# Interface chemistry of a nanobody designed against an HMA domain-containing protein

The starting design is a nanobody (VHH) that sits against the helices and C-terminal segment of its target, an HMA domain-containing protein from Hyphomicrobiales. All structures and effects on binding described here are computed rather than measured.

Target sequence: MLVKLSDPMQREIEATVRLKAGESRVLDVFAVAEEVQLRFQDANVALEDIAALVARLGAQSGCALELDGA

Starting nanobody: QVQLVESGGGLVQPGGSLRLSCAASGRRFSRIAYNWVRQPPGKGLEWVSGIRSSRGSTTYADSVEGRFTIIRDNDKKMVYLQMTSLKTEDTAVYYCARTAALLLNGAYEGQGTQVTVSS

Computed backbone of the complex, before any changes:
């Protein structure tokens, strides 16, 4: 079950996934999630919840998804 | 790469107890949710329990709630499943898996550990 994230965070994830999907056919799910998490200093949001949405959006964009990237 | 190694299974009588272990690796262990899933003989995978990274909140399938406890140890990068009051229907190969892996491809990541509950 996906945790509902704030509208600003959802928009940031969407924008970040769109940018990364334009740069590569492979999306590093946790690396992207970490980038987003760093931008939201006051958000108490678990990395795993951000990563779940990153994965969904990346799959919808046709990217291959990687969980073990550096 | 992240690899998960399950252990601690064995043969036990109904009413008995076992503790399963999952040795994990990877730099993000403390920030990732983990699960136990099981595959009874001749059946598909059944989710058993999950533990989140944030606050360590836990969830359980109805069939095991009250009998099983999932535990994580971030220092040792270990996930455990403490099983008590075991029943014959708990017989299965048990796997641990990251939540993200289950959501993406439904795949378990380790070799599993066999639990057999039999008189």
């Amino acid at each position: 079950m996906l945790v509902k994230l704030s509208d600003p965070m959802q928009r940031e994830i969407e924008a970040t996934v769109r940018l990364k999907a334009g740069e590569s056919r492979v999306l590093d799910v946790f690396a992207v999630a970490e980038e987003v998490q760093l931008r939201f200093q006051d958000a108490n949001v678990a990395l795993e919840d951000i990563a779940a949405l990153v994965a969904r959006l990346g799959a919808q964009s046709g990217c291959a998804l990687e969980l073990d990237g550096a | 790469q992240v690899q998960l190694v399950e252990s601690g299974g064995g043969l036990v009588q109904p009413g008995g107890s076992l503790r399963l272990s999952c040795a994990a690796s990877g730099r993000r262990f403390s920030r990732i949710a983990y699960n136990w899933v099981r595959q009874p003989p001749g059946k598909g995978l059944e989710w058993v329990s999950g533990i989140r990274s944030s606050r360590g909140s836990t969830t359980y399938a109805d069939s095991v709630e009250g009998r099983f406890t999932i535990i994580r140890d971030n220092d040792k990068k270990m996930v455990y499943l403490q099983m008590t009051s075991l029943k014959t229907e708990d017989t299965a190969v048990y796997y641990c898996a990251r939540t993200a892996a289950l959501l993406l491809n439904g795949a378990y990541e380790g070799q599993g550990t066999q639990v057999t509950v039999s008189s």

Numbering is sequential along each chain, with no antibody scheme applied, and residues belong to the nanobody unless marked as the target's. Arg28 and Arg31 form salt bridges with target Glu34, Arg52 with target Glu48 and Asp49, and Arg98 with target Asp68. Among the nonpolar contacts, Ile32 meets target Phe30, Ala100 and Leu104 meet target Leu67, and Leu103 rests on target Ala52. Each mutant is built from and compared with the incumbent, the best design so far.

## 1. Arg28Met + Arg31Ser + Leu103His

The Arg28Met + Arg31Ser + Leu103His mutant is predicted to bind less strongly. It removes both positive charges paired with target Glu34 and replaces the leucine on target Ala52 with a polar ring. The mutant cannot be placed reliably, and any of the swaps could be responsible. The starting design remains the incumbent.

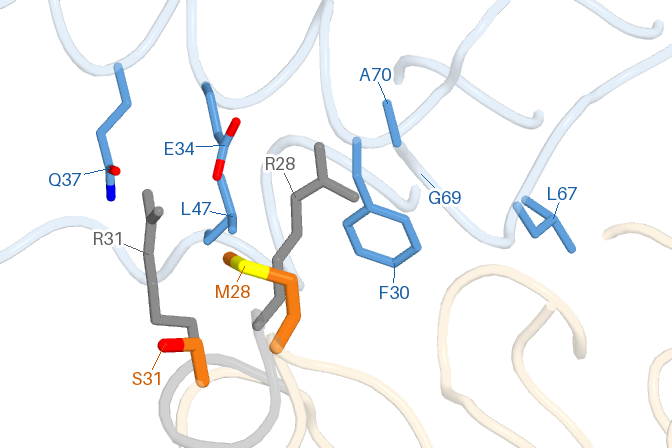
Arg28Met and Arg31Ser near target Phe30, Glu34 and Leu47, with old side chains gray, new ones orange and target residues blue. Each close-up shows one of several predicted models, with close polar atoms joined by dashes; the text goes by what most predictions agree on, which may be fewer bonds.

## 2. Ala100Leu

Next to the incumbent, the Ala100Leu mutant is predicted to bind better. Alanine reaches only target Leu67, whereas leucine also meets target Phe30, Ala51 and Ala52. Fuller coverage of this hydrophobic patch likely outweighs the loss of Arg31's packing against target Glu34. Leu100 is carried forward.

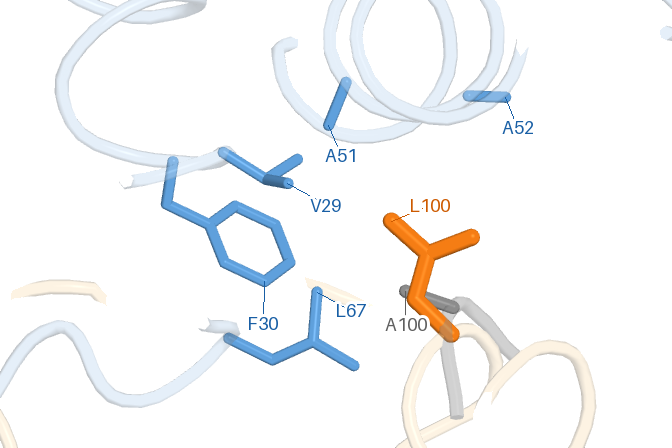
Ala100Leu among target Phe30, Ala51, Ala52 and Leu67.

## 3. Arg28Glu + Arg52Pro

The computed outcome of Arg28Glu + Arg52Pro for target engagement is a large loss. An acid replaces a partner of target Glu34, while proline gives up the salt bridges to target Glu48 and Asp49 and may distort the backbone. Poor charge matching is plausible, though no dependable structure confirms it. Neither swap is kept.

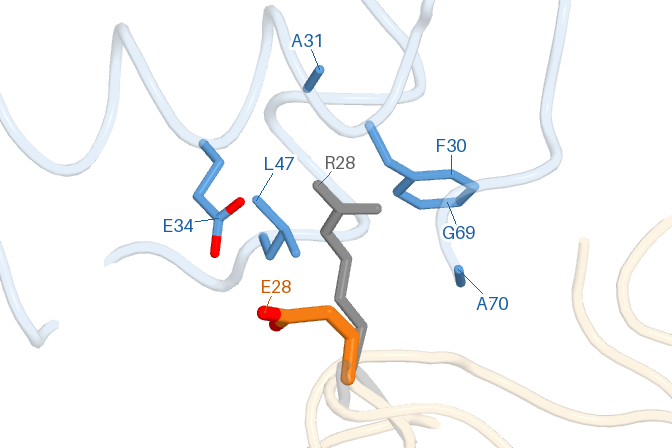
Arg28Glu, laid onto the incumbent's pose, near target Phe30, Glu34 and Gly69.

## 4. Arg31Lys + Ala33Ser

With Arg31Lys + Ala33Ser, modelled binding appears essentially unaffected. Lys31 still touches target Leu47 but lacks arginine's salt bridge to target Glu34. Ser33 adds a hydrogen bond to target Glu48, while Ser53 loses its backbone bond to that residue. These changes may offset one another or may each matter little. The incumbent stays.

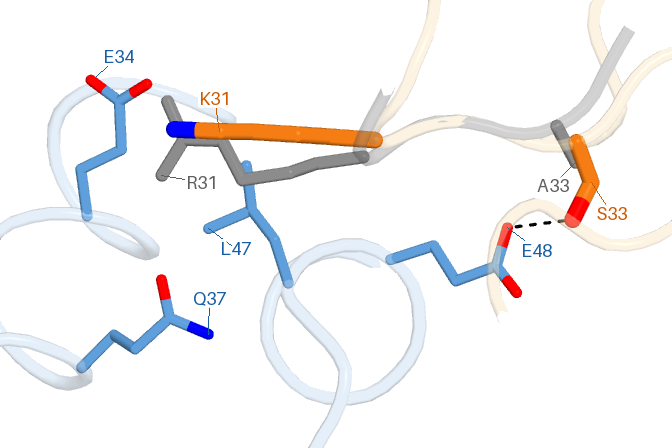
Arg31Lys and Ala33Ser beside target Glu34, Leu47 and Glu48.

## 5. Arg31His + Leu104Pro + Ala107Asp

The Arg31His + Leu104Pro + Ala107Asp mutant is expected to bind less strongly. Mostly neutral histidine is a poor salt-bridge partner for target Glu34, and proline removes the leucine lying against target Ala55 and Leu65. Asp107 adds charge where alanine had no stable contact. The new pose is uncertain, the effects cannot be separated, and the mutant is dropped.

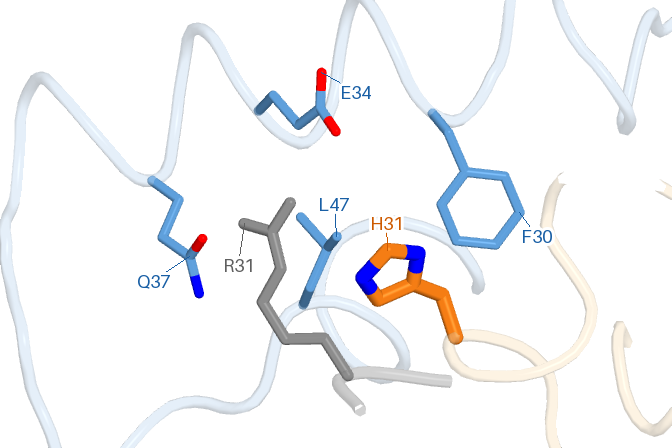
Arg31His near target Phe30, Glu34, Gln37 and Leu47.

## 6. Ala33Ser

Compared with the incumbent, the Ala33Ser mutant is predicted to bind about equally well. Serine keeps the backbone hydrogen bond to target Glu48 and adds another through its hydroxyl, while Arg31 gains one to target Gln37. Such bonds may only repay the cost of displacing water. Ala33 is retained.

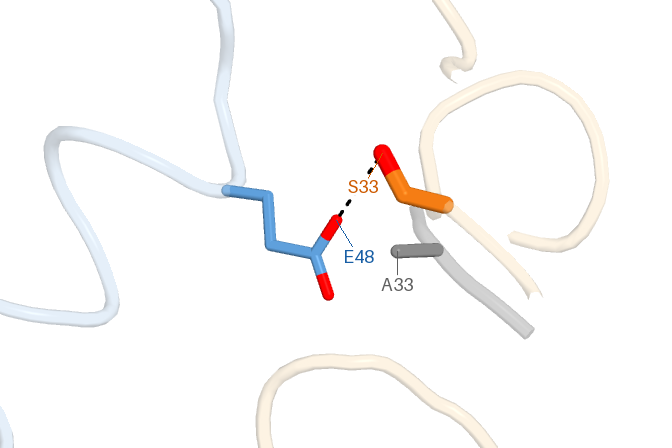
Ala33Ser beside target Glu48.

## 7. Arg28His + Ile32Phe + Leu100Phe

For Arg28His + Ile32Phe + Leu100Phe, the computed outcome is a loss of engagement. Arg28's charge pairing with target Glu34 is presumably forfeited, and both aliphatic side chains on target Phe30 become bulkier rings. Lost charge or crowding could be at fault, but without a trustworthy pose no single swap can be blamed. The incumbent stands.

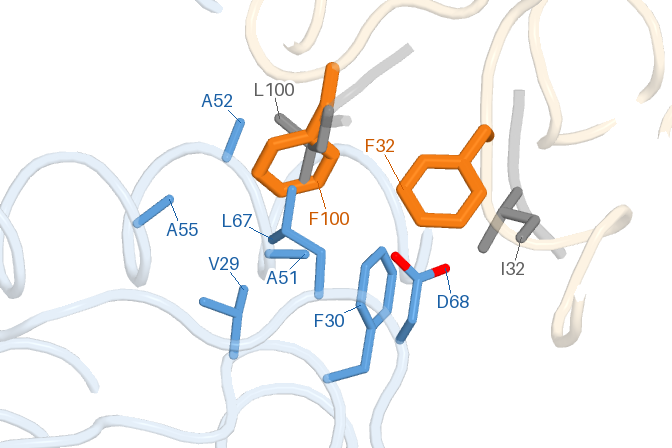
Leu100Phe and Ile32Phe near target Phe30, Ala51, Ala52 and Leu67.

## 8. Leu100Tyr

In the presence of Leu100Tyr, predicted binding appears diminished. Leucine fits among target Phe30, Ala51, Ala52 and Leu67, whereas the tyrosine mutant has no well-defined placement. A long, flat ring with a polar tip probably suits this nonpolar patch poorly. Leu100 stays.

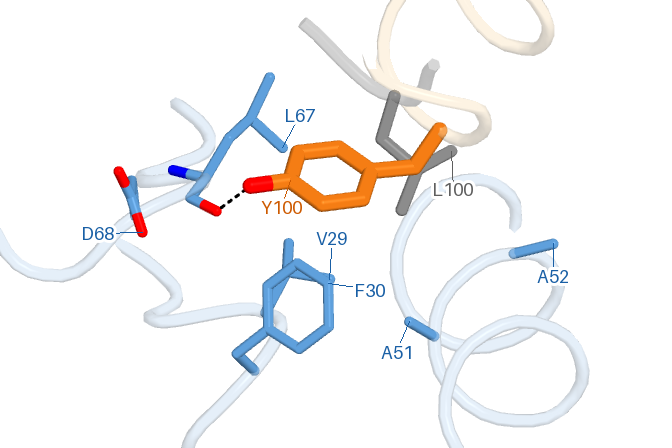
Leu100Tyr near target Phe30, Ala51, Ala52 and Leu67.

## 9. Arg28His

The Arg28His mutant is predicted to bind less strongly. Arginine lies against target Phe30, pairs with target Glu34 and hydrogen-bonds to the backbone of target Gly69. Shorter, largely uncharged histidine is unlikely to do all this, although its own contacts are unresolved. The swap is discarded.

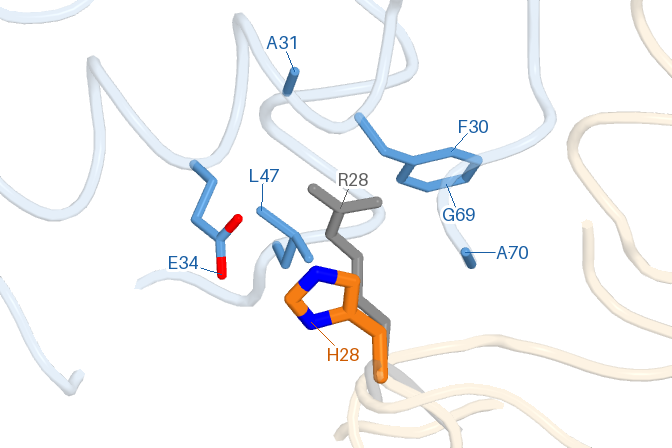
Arg28His, superimposed on the incumbent's pose, near target Phe30, Glu34 and Gly69.

## 10. Gly26Val + Arg52Gln

Next to the incumbent, the Gly26Val + Arg52Gln mutant is expected to bind far worse. Glutamine cannot reproduce the salt bridges to target Glu48 and Asp49. Gly26 only grazes target Ala70, so the missing charge is the likelier cause, though valine could also strain the loop. No reliable pose emerges, and the incumbent is kept.

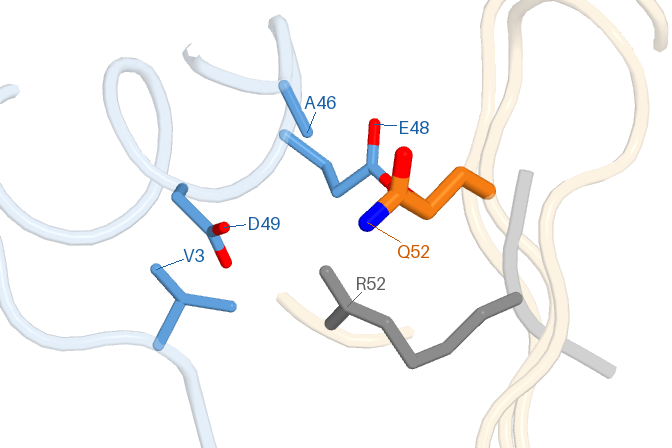
Arg52Gln near target Ala46, Glu48 and Asp49.

## 11. Gly26Trp + Arg28Phe

The modelled outcome of Gly26Trp + Arg28Phe is no appreciable change in engagement. Phe28 gives up arginine's polar bonds but lies against target Phe30, Glu34 and Leu47, and Trp26 also reaches target Phe30. Elsewhere, Arg31 gains a hydrogen bond to target Gln37, Leu100 leaves target Leu67, and Glu109 approaches the like-charged target Asp68. Aromatic packing may compensate for the losses. Neither swap is adopted.

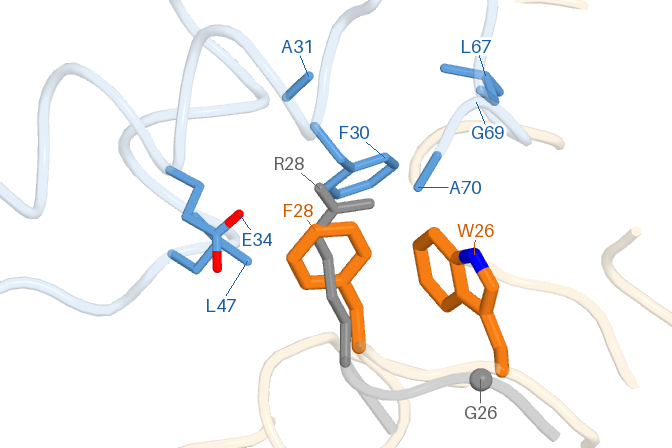
Arg28Phe and Gly26Trp around target Phe30, Glu34 and Leu47.

## 12. Ala107Met

With Ala107Met, computed binding appears largely unaffected. Methionine reaches target Leu65 and Leu67, where alanine made no lasting contact. However, the nanobody shifts and Leu100 loses target Phe30, Ala51 and Ala52. Despite added contacts from Arg31 and Ala33, the net effect seems to be a trade of one hydrophobic site for another. The incumbent is unchanged.

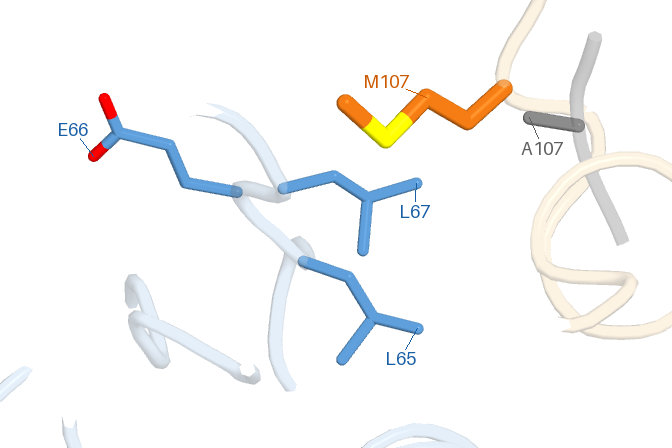
Ala107Met near target Leu65, Glu66 and Leu67, with the old binder laid onto the new pose.

## 13. Arg28Lys

The Arg28Lys mutant is expected to bind less strongly. Lysine preserves the charge, so charge alone seems insufficient here. Arginine's flat guanidinium group may be what lets it engage target Phe30, Glu34 and Gly69 together, though the mutant's pose is too uncertain to check this. Arg28 stays.

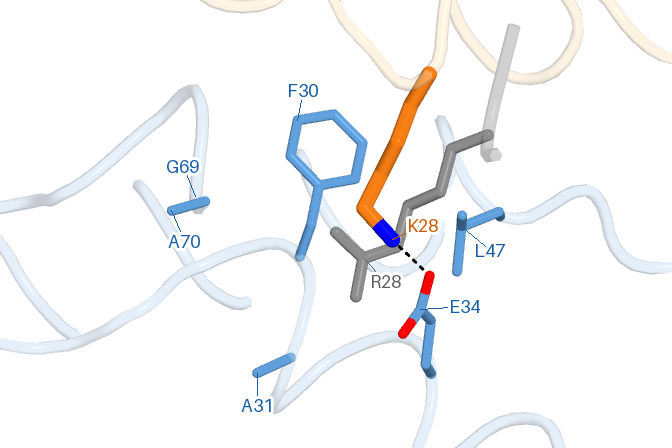
Arg28Lys near target Phe30, Glu34 and Gly69.

## 14. Ile32Phe + Leu102Glu + Asn105Leu

Relative to the incumbent, the Ile32Phe + Leu102Glu + Asn105Leu mutant is predicted to bind far better. Phe32 spans target Phe30 and Leu67, where isoleucine met only the former. Two previously unengaged positions join in: Glu102 rests against target Met1 and hydrogen-bonds to the backbone of target Met1 and Leu2, while Leu105 covers target Leu67.

The pose shifts, bringing Arg28 to target Asp28 and the backbone of target Leu67, and moving Arg31 from target Leu47 to target Phe30. Ala33 loses its bond to target Glu48, and Leu100 leaves target Leu67. Broader hydrophobic coverage and a new polar anchor plausibly explain the gain, which cannot be assigned to one swap. All three are carried forward.

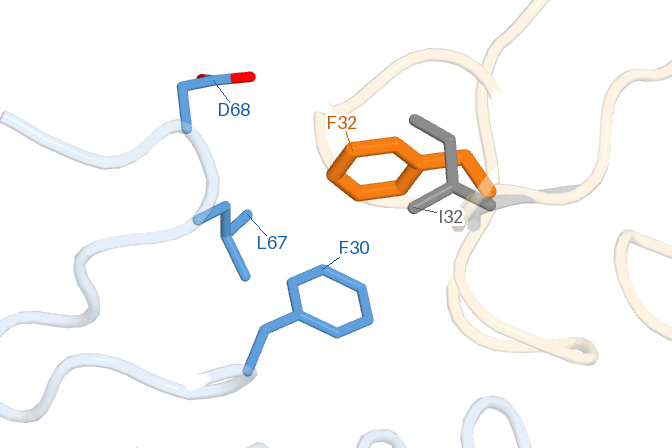
Ile32Phe near target Phe30, Leu67 and Asp68, with the old binder laid onto the new pose.

## 15. Leu100Ile + Ala107Thr

The computed outcome of Leu100Ile + Ala107Thr is improved engagement. Ile100 keeps target Phe30, Ala51 and Ala52 but releases target Glu48, which Ala101 now meets, and Leu103 settles onto target Ala52. Thr107, like alanine, has no persistent target contact. The loop may seat better, but the contacts do not show which swap is responsible. This mutant becomes the incumbent.

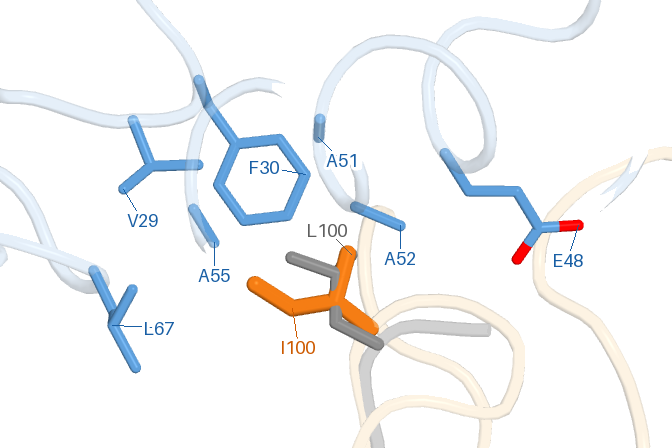
Leu100Ile among target Phe30, Glu48, Ala51 and Ala52.

## 16. Arg27Tyr

In the presence of Arg27Tyr, modelled binding appears diminished. Arginine lies against target Asp68, which tyrosine merely brushes. Neighboring Arg28 also loses its contacts with target Asp28, Phe30 and Leu67, suggesting that Arg27 helps position the loop. A new backbone hydrogen bond from Ala101 to target Glu48 apparently cannot compensate. Arg27 is retained.

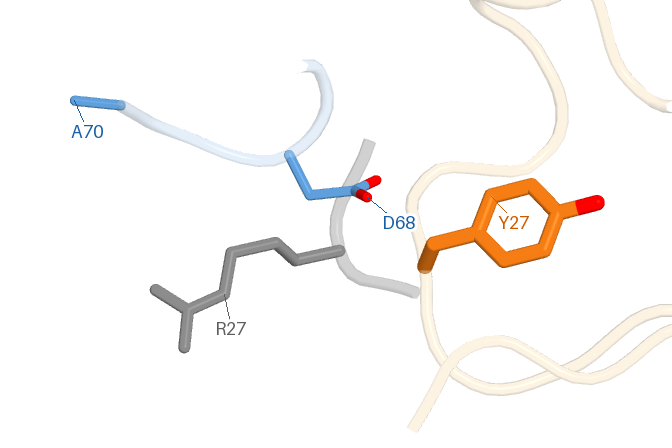
Arg27Tyr beside target Asp68 and Ala70.

## 17. Arg31Lys + Ser53Thr

The Arg31Lys + Ser53Thr mutant is predicted to bind less strongly. Lys31 preserves the contact with target Phe30 and the salt bridge to target Glu34. Thr53 keeps the backbone bond to target Glu48 and adds packing and another hydrogen bond there. The contacts therefore do not explain the loss. The incumbent stays.

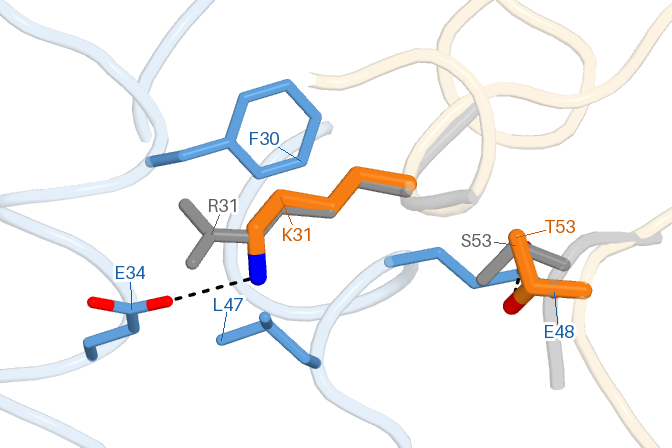
Arg31Lys and Ser53Thr near target Phe30, Glu34 and Glu48.

## The resulting design and the target's preferences

The best design is mutant 15, which differs from the start by Ile32Phe + Ala100Ile + Leu102Glu + Asn105Leu + Ala107Thr. It is predicted to bind far better than the starting nanobody, and its interface is modelled with moderate confidence.

Final nanobody: QVQLVESGGGLVQPGGSLRLSCAASGRRFSRFAYNWVRQPPGKGLEWVSGIRSSRGSTTYADSVEGRFTIIRDNDKKMVYLQMTSLKTEDTAVYYCARTIAELLLGTYEGQGTQVTVSS

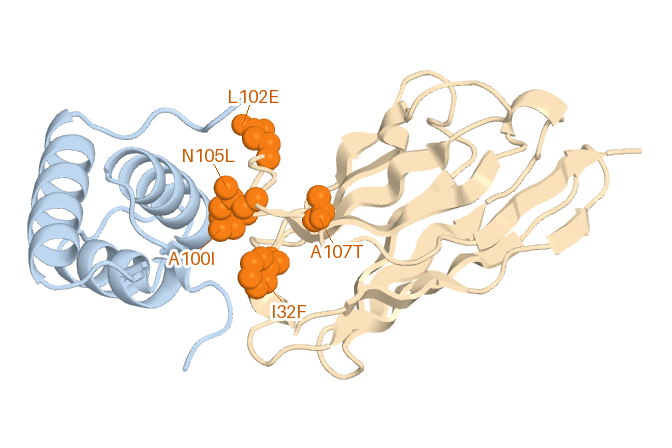
The final complex, with the target pale blue, the nanobody pale orange and side chains that differ from the start as orange spheres.

The predictions favor hydrophobic coverage of target Phe30, Ala51, Ala52 and Leu67. The clearest preference is for a branched aliphatic side chain, leucine or isoleucine, at nanobody position 100. Aromatic Phe32 and aliphatic Leu105 extend this coverage and are favored as a group with Glu102, which accepts hydrogen bonds from the target's N-terminal backbone.

Around this patch, the predictions favor arginines facing the target's acids: Arg52 at target Glu48 and Asp49, Arg28 at target Asp28, Arg31 at target Glu34, and Arg27 and the untested Arg98 at target Asp68. Both of the largest predicted losses remove Arg52, although each includes a second swap.

The predictions argue against tyrosine at positions 27 and 100, and against histidine or lysine at 28, where phenylalanine is tolerated alongside Trp26. They also give little reason to pursue extra hydrogen bonds to target Glu48, or new packing that pulls position 100 off its hydrophobic patch.